# Shaping a minibinder against an ArsR family regulator

A glycine at the end of a helix, with no side chain to shield its backbone, is the most distinctive residue of this site. The target is an ArsR family transcriptional regulator from Spirochaetales, possibly just one domain of it, and the binder is a helical miniprotein of 68 residues. However plausible they look, all structures and binding effects here are computed, not measured.

Target sequence: MDMGTFCSDPLIDEYSKKLKVCGHPVRLKLLCAISKQDDTCVTNLWNCLGESQPVISQHLAVLKESGIVDCTVQKNKRIYSIADDFIRDLVAKIVDEKRSP

Starting binder: SDFDFDDDRVLKIIAFLLRKFLNGDPDEDEKREIVEDLEELADRIAGDEDLAGLVIIARAFIRRARKS

The predicted pose of the binder on its target:
């Protein structure tokens, strides 16, 4: 793929926008925490990251609006998961590196 | 500023290179070229605090490519 073609590819535009969103250090930490746990609830995310609850909620909203995470309600809790395949695969590689010997 | 003008283009190139690692099954020569490009791009964005997470991602993939 030559440089001019990939710059105009709409899939690359979508991937680059999502990378920019994931590139924020707090949002990357959130994604890694979500990736490590099935059915991650928002309270666990607040406890793990040491950021204030309004800051965490703002970053989660950005991730949801960007299509990177999904949020469902189970038993009065908000449960987050990674919805985007490209971002899920990227984050999984980072998390596996830290857990695998 | 001089370091900000290329953010969108740099992000597109990083996205393309990371996707080649994930889905492209690059050979050893391609991996070497991708690593060299990722290193330069990671260094160029390293001063942007809002992209510190992307530097972490890029460097994780560089380490992965060098171990395989």
């Amino acid at each position: 793929m030559d440089m001019g073609t990939f710059c105009s590819d709409p899939l690359i535009d979508e991937y680059s926008k999502k990378l920019k969103v994931c590139g924020h250090p707090v949002r990357l930490k959130l994604l890694c925490a979500i990736s490590k746990q099935d059915d991650t609830c928002v309270t666990n995310l607040w406890n793990c990251l040491g950021e204030s609850q309004p800051v965490i909620s703002q970053h989660l909203a950005v991730l949801k609006e960007s299509g990177i995470v999904d949020c469902t309600v189970q038993k009065n809790k908000r449960i987050y998961s990674i919805a985007d395949d490209f971002i899920r695969d990227l984050v999984a590689k980072i998390v596996d590196e830290k857990r695998s010997p | 500023s001089d370091f900000d003008f290329d953010d969108d283009r740099v992000l597109k190139i990083i996205a393309f290179l990371l996707r080649k690692f994930l889905n492209g099954d690059p050979d050893e020569d391609e991996k070497r070229e991708i690593v060299e490009d990722l290193e330069e791009l990671a260094d160029r964005i390293a001063g942007d605090e809002d992209l510190a997470g992307l530097v972490i991602i890029a460097r994780a993939f560089i380490r992965r490519a060098r171990k395989s």

The binder's first and third helices cover a largely hydrophobic surface, while the start of its third helix meets the backbone of that glycine, target Gly23. Each round makes substitutions in the parent sequence, the best design so far. Substituted residues always belong to the binder, and the partners they touch belong to the target.

## Round 1: Phe16→Trp

Problem: Phe16, in the first helix, rests on target Phe6 and Ile12. What does a larger ring do?

Solution: Tryptophan is predicted to be tolerated. It keeps both partners, and binder Lys12 also reaches target Phe6. Either ring seems to cover this patch adequately. The parent sequence stays.

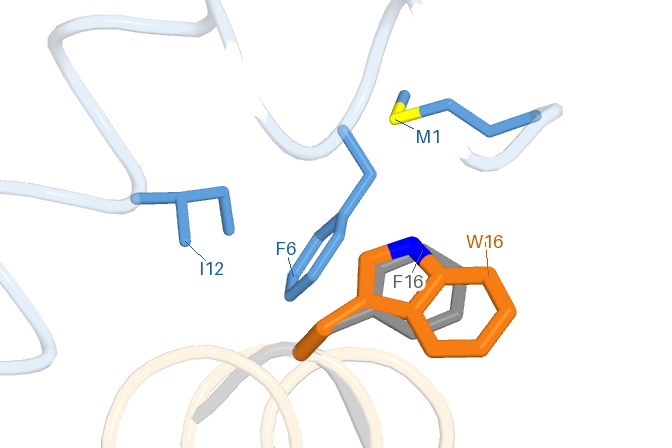
Phe16→Trp beside target Met1, Phe6 and Ile12, with the old side chain gray, the new one orange and target residues blue. Throughout, dashed lines are the polar contacts of just the one model drawn; the text follows the consensus of the predictions, so the two can differ.

## Round 2: Ile13→Val

Problem: Ile13, also in the first helix, touches target Phe6. Does trimming it to valine matter?

Solution: The modelled interface holds steady. Valine touches target Met3 as well as Phe6, so a smaller branched hydrophobe apparently serves equally well. It is not adopted.

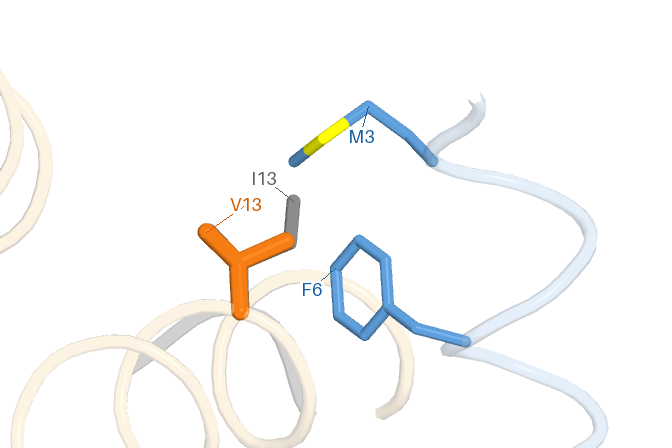
Ile13→Val with target Met3 and Phe6.

## Round 3: Leu18→Ile/Asn23→Tyr/Glu30→Asp

Problem: In the first helix, Leu18 lies against target Leu19 and Leu90, while Asn23 has no lasting partner. Neither does Glu30, in the second. How does this trio fare?

Solution: There is no clear predicted gain or loss, and none is kept. Ile18 exchanges target Leu19 for Phe86, Tyr23 leans on and hydrogen-bonds to target Asp89, and Asp30 stays uninvolved. Binder Ile14 and Leu54 now meet target Leu19. Opposing effects could be cancelling.

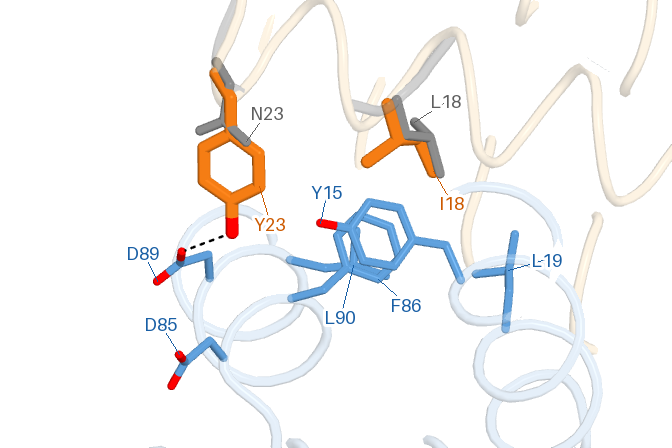
Leu18→Ile/Asn23→Tyr near target Leu19, Phe86, Asp89 and Leu90.

## Round 4: Leu54→Arg

Problem: Leu54, early in the third helix, makes a backbone hydrogen bond to target Gly23. How much does its side chain count?

Solution: Arginine is predicted to be severely damaging and is discarded. No reliable binding pose emerges, possibly because a charge is hard to bury beside target Leu19.

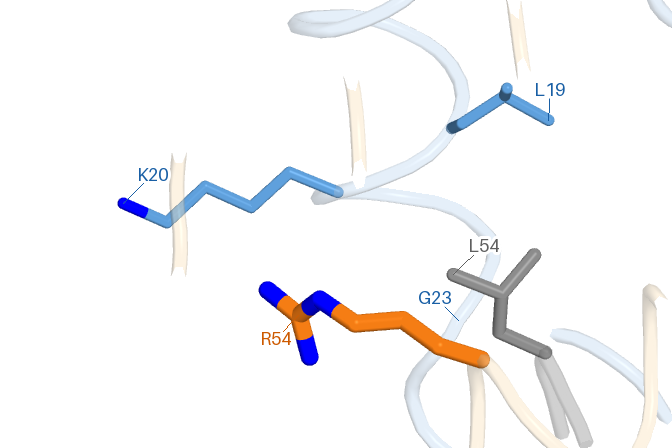
Leu54→Arg with target Leu19, Lys20 and Gly23.

## Round 5: Asp50→Phe

Problem: Asp50, in the loop before the third helix, bonds backbone to backbone with target His24. What happens with an aromatic ring here?

Solution: The variant underperforms badly in silico and is dropped. Its placement on the target becomes uncertain. Aspartate often caps the start of a helix, so phenylalanine may unsettle the turn that presents the binder's backbone.

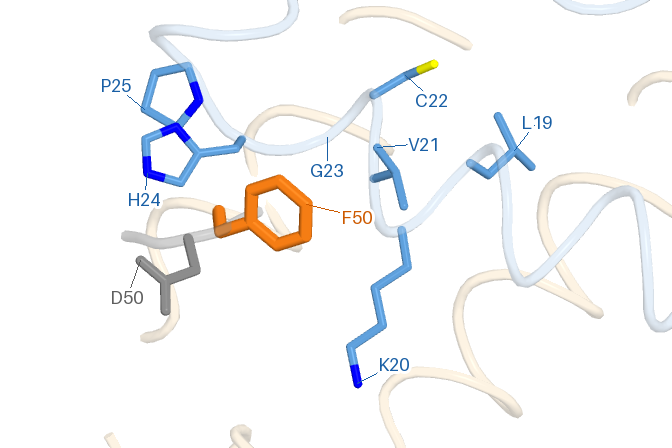
Asp50→Phe, overlaid on the parent's pose, near target Gly23, His24 and Pro25.

## Round 6: Leu22→Met

Problem: Leu22, late in the first helix, nestles among target Phe86, Asp89, Leu90 and Lys93. How does an unbranched side chain compare?

Solution: Predicted binding is essentially unchanged, so leucine remains. Methionine keeps the same neighbors, probably because it is similarly sized and nonpolar, although binder Ile13 slips off target Phe6.

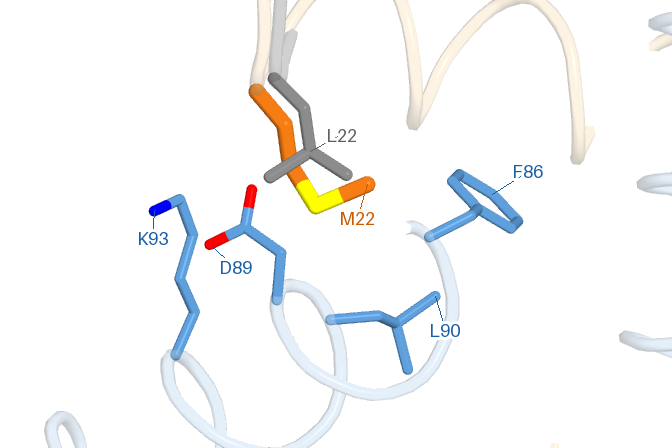
Leu22→Met among target Phe86, Asp89, Leu90 and Lys93.

## Round 7: Ala52→Gln

Problem: Ala52 begins the third helix, touching target Pro25 and bonding to the Gly23 backbone. What follows from a longer, polar side chain?

Solution: Glutamine is predicted to be tolerated but is not retained. The Pro25 contact survives and the backbone bond goes; neighboring bonds may be enough to anchor the helix.

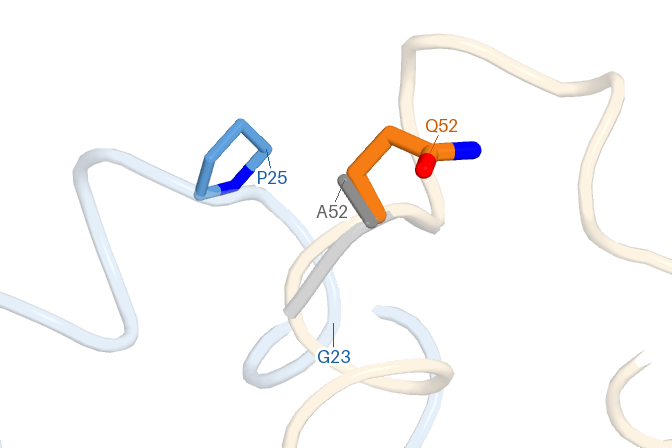
Ala52→Gln beside target Gly23 and Pro25.

## Round 8: Phe61→Tyr

Problem: Phe61, in the third helix, sits on target Leu90 and Lys93. What is an added hydroxyl worth?

Solution: The variant matches the parent sequence in silico without replacing it. Tyrosine keeps both contacts and hydrogen-bonds to the target Leu90 backbone, while binder Ile13 loses target Phe6. The new bond may only repay the cost of shedding water.

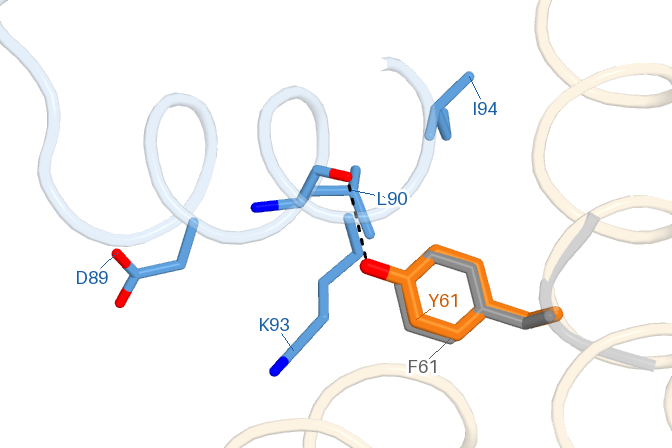
Phe61→Tyr near target Leu90, Lys93 and Ile94.

## Round 9: Phe16→Trp/Asn23→Tyr/Ala60→Ser

Problem: Phe16 covers target Phe6 and Ile12, Asn23 lacks a steady partner, and Ala60, in the third helix, grazes target Ile94 and Glu97. What do these substitutions do together?

Solution: The modelled interface improves, and this becomes the parent sequence. Trp16 keeps the old contacts, Tyr23 rests on and hydrogen-bonds to target Asp89, and Ser60 bonds to target Glu97. Binder Ile14 and Leu54 gain target Leu19, and binder Arg19 gains target Phe86. Hydroxyls paired with carboxylates plausibly help, but credit cannot be assigned: Trp16 was neutral alone, Tyr23 appeared in a neutral combination, and Ser60 is untested by itself.

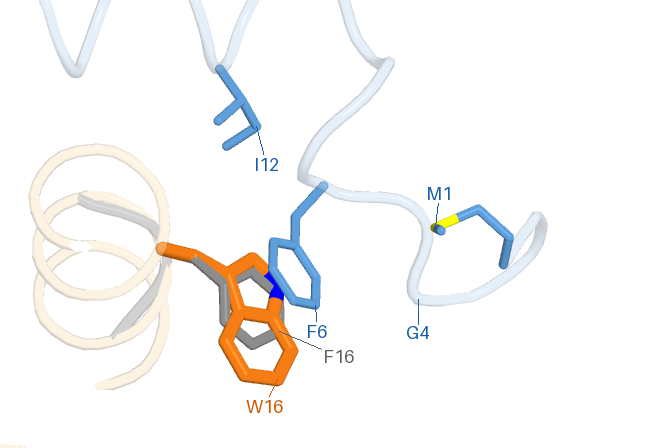
Phe16→Trp near target Met1, Gly4, Phe6 and Ile12.

## Round 10: Leu17→Ile

Problem: Leu17, in the first helix, has no persistent target contact. Does moving its branch point make a difference?

Solution: Isoleucine is predicted to boost binding and joins the parent sequence. It has no steady partner either, though binder Asp50 now nestles against target His24. The contacts do not readily explain the gain; altered packing within the binder is one possibility.

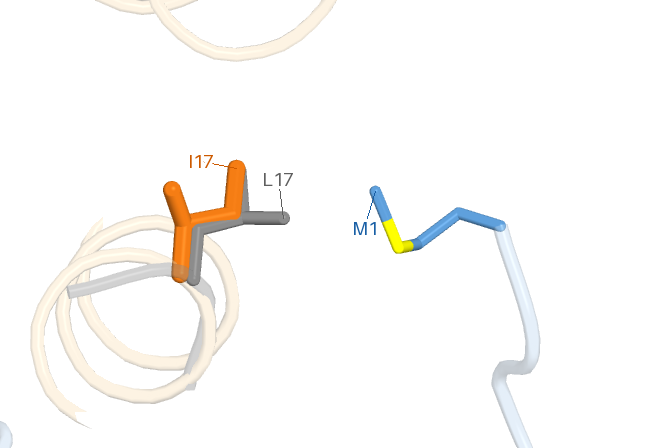
Leu17→Ile with target Met1.

## Round 11: Ala15→Gln/Gly53→Ala/Ser60→Arg

Problem: Ala15, in the first helix, touches target Tyr15 and Ser16. In the third, Gly53 bonds to the target Gly23 backbone and Ser60 to target Glu97. What if all three grow?

Solution: The result is a large predicted loss, and the set is rejected. No dependable pose remains. A methyl at binder position 53 might obstruct the close backbone approach, but either other substitution could be responsible.

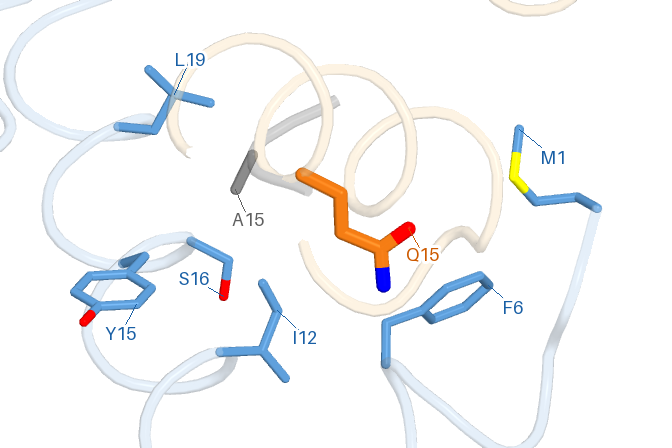
Ala15→Gln, overlaid on the parent's pose, near target Tyr15, Ser16 and Leu19.

## Round 12: Leu51→Ile

Problem: Leu51, in the loop before the third helix, leans on target Lys20. How does its isomer behave?

Solution: The modelled interface deteriorates, so leucine stays. Isoleucine only brushes target Lys20, Gly23 and His24. Binder Asp50 stops packing against target His24, and binder Arg19 leaves target Phe86. Branching nearer the backbone probably fits this loop less well.

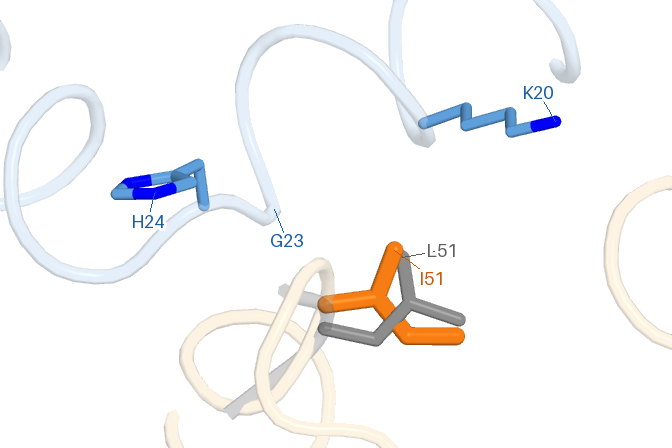
Leu51→Ile with target Lys20, Gly23 and His24.

## Round 13: Leu18→Asp/Leu51→Met/Lys67→Arg

Problem: Leu18 now contacts target Leu19, Phe86 and Leu90, Leu51 meets target Lys20, and Lys67, ending the third helix, has no regular partner. What is the combined effect?

Solution: These substitutions are predicted to diminish binding sharply and are set aside. The complex has no trustworthy arrangement. A carboxylate at position 18, among hydrophobic neighbors, is the likeliest cause, though it is not tested alone.

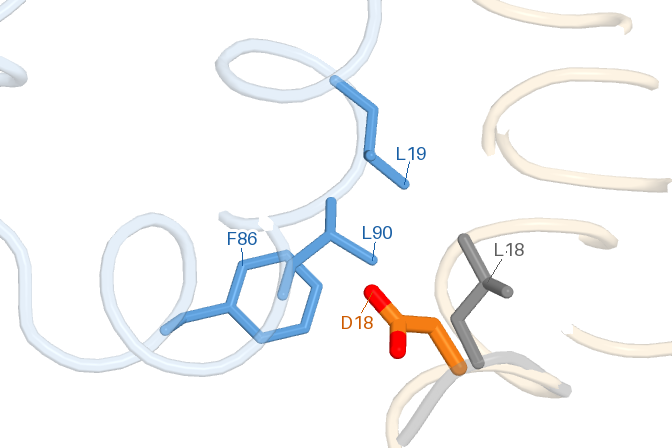
Leu18→Asp facing target Leu19, Phe86 and Leu90.

## Round 14: Glu49→Pro

Problem: Glu49, in the same loop as Leu51, scarcely reaches target Pro25. What does a stiffer backbone do?

Solution: The predicted effect is neutral, leaving the parent sequence unchanged. Proline's contact is just as faint, suggesting that this position is peripheral.

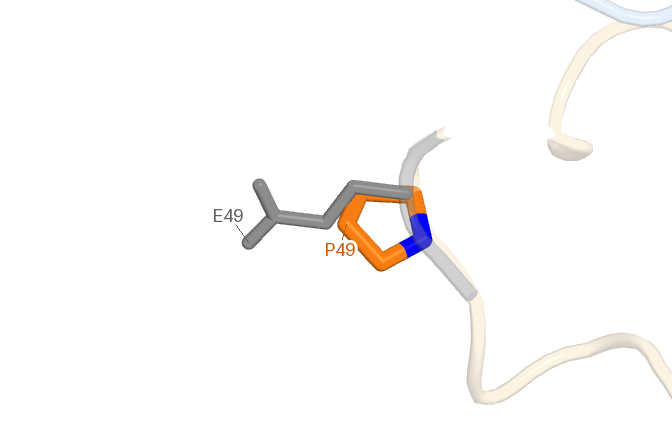
Glu49→Pro, with no target residue close enough to draw.

## Round 15: Ala15→Trp

Problem: Ala15 lies against target Tyr15 and Ser16. How does the largest side chain fare here?

Solution: It is predicted to be tolerated, though it is not adopted. Tryptophan spreads over target Asp9, Leu11, Ile12, Tyr15, Leu19 and Phe86. Binder Leu11 gains target Ser16, and binder Arg19 forms a salt bridge with target Asp9. However, binder Leu18 and Arg19 both lose target Phe86, and Arg19 stops packing on Tyr15. New contacts seem to replace old ones.

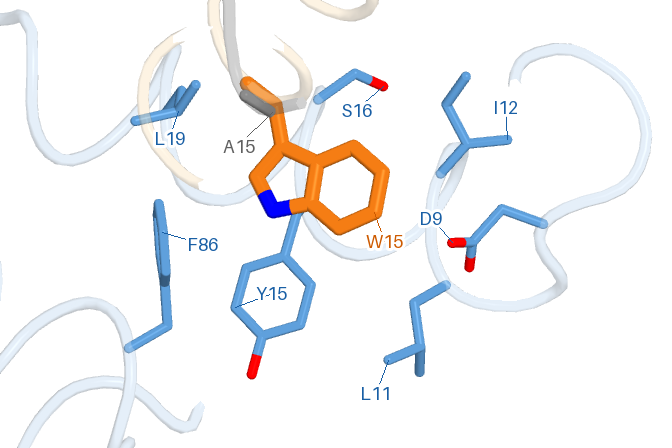
Ala15→Trp among target Asp9, Leu11, Ile12, Tyr15, Leu19 and Phe86.

## Round 16: Asp37→Tyr

Problem: Asp37, in the second helix, touches target Met1. What does trading charge for a ring do?

Solution: The modelled interface neither improves nor deteriorates, and aspartate stays. Tyrosine also touches Met1, a probably mobile chain end with little grip to offer.

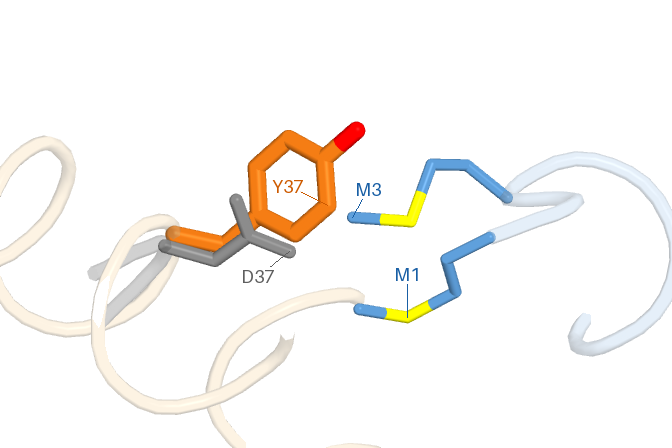
Asp37→Tyr near target Met1 and Met3.

## Round 17: Ala15→Arg/Glu49→Ala/Leu54→Glu

Problem: Ala15 meets target Tyr15 and Ser16, Glu49 skims target Pro25, and Leu54 rests on target Leu19 while bonding to Gly23. How does rearranging the charges play out?

Solution: The variant underperforms heavily in silico and is not kept. No convincing pose is found. Glu54 is a natural suspect, since arginine there was also predicted to be damaging, but Arg15 or Ala49 may contribute.

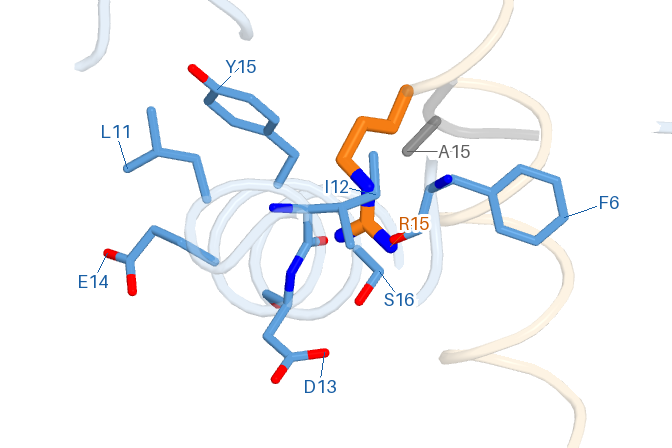
Ala15→Arg, overlaid on the parent's pose, near target Ile12, Tyr15 and Ser16.

## Round 18: Arg19→Gln

Problem: Arg19, in the first helix, hydrogen-bonds to target Tyr15 and lies against it and Phe86. What does a shorter, uncharged side chain change?

Solution: Predicted binding stays level, and arginine is retained. Glutamine keeps only the packing on target Tyr15, so the other interactions appear dispensable.

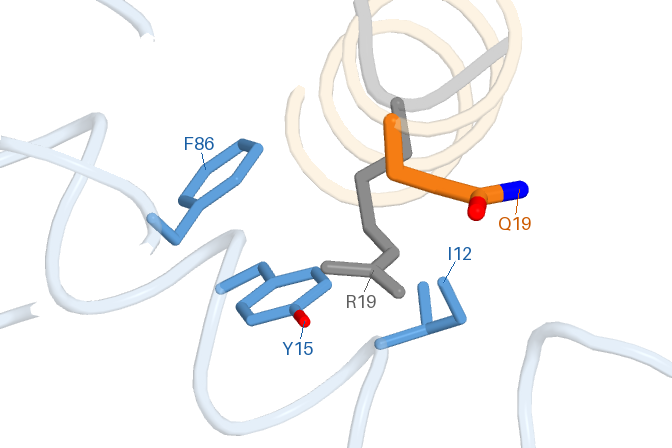
Arg19→Gln with target Ile12, Tyr15 and Phe86.

## What this target wants

The best design comes from round 10 and carries Phe16→Trp/Leu17→Ile/Asn23→Tyr/Ala60→Ser. It far outperforms the starting binder in silico, with a confidently modelled interface.

Final binder: SDFDFDDDRVLKIIAWILRKFLYGDPDEDEKREIVEDLEELADRIAGDEDLAGLVIIARSFIRRARKS

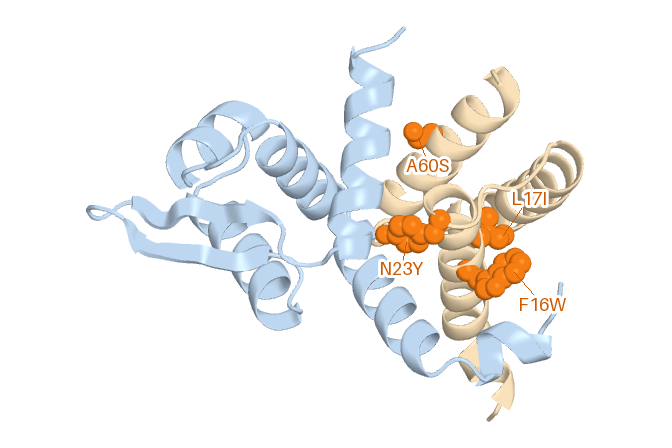
The final complex, with the target pale blue, the binder pale orange and side chains that differ from the start as orange spheres.

The predictions favor a close backbone fit at target Gly23 and His24, supplied by binder Asp50, Gly53 and Leu54, with Leu51 against target Lys20. They also favor hydrophobic cover: binder positions 18, 22, 54 and 61 over target Leu19, Phe86 and Leu90, an aromatic at 16 on target Phe6, and the unvaried binder Ile56 and Ile57 on target Leu28. Isoleucine is preferred at binder position 17, for unclear reasons.

At the polar rim, binder Tyr23 and Ser60 offer hydroxyls to target Asp89 and Glu97, a pairing predicted to be advantageous in combination with Trp16. Elsewhere, extra contacts alone bring no predicted gain.

The predictions argue against arginine at binder position 54, phenylalanine at 50 and isoleucine at 51. More tentatively, because the evidence comes from combined substitutions, they discourage acidic side chains at 18 or 54 and any enlargement of Gly53.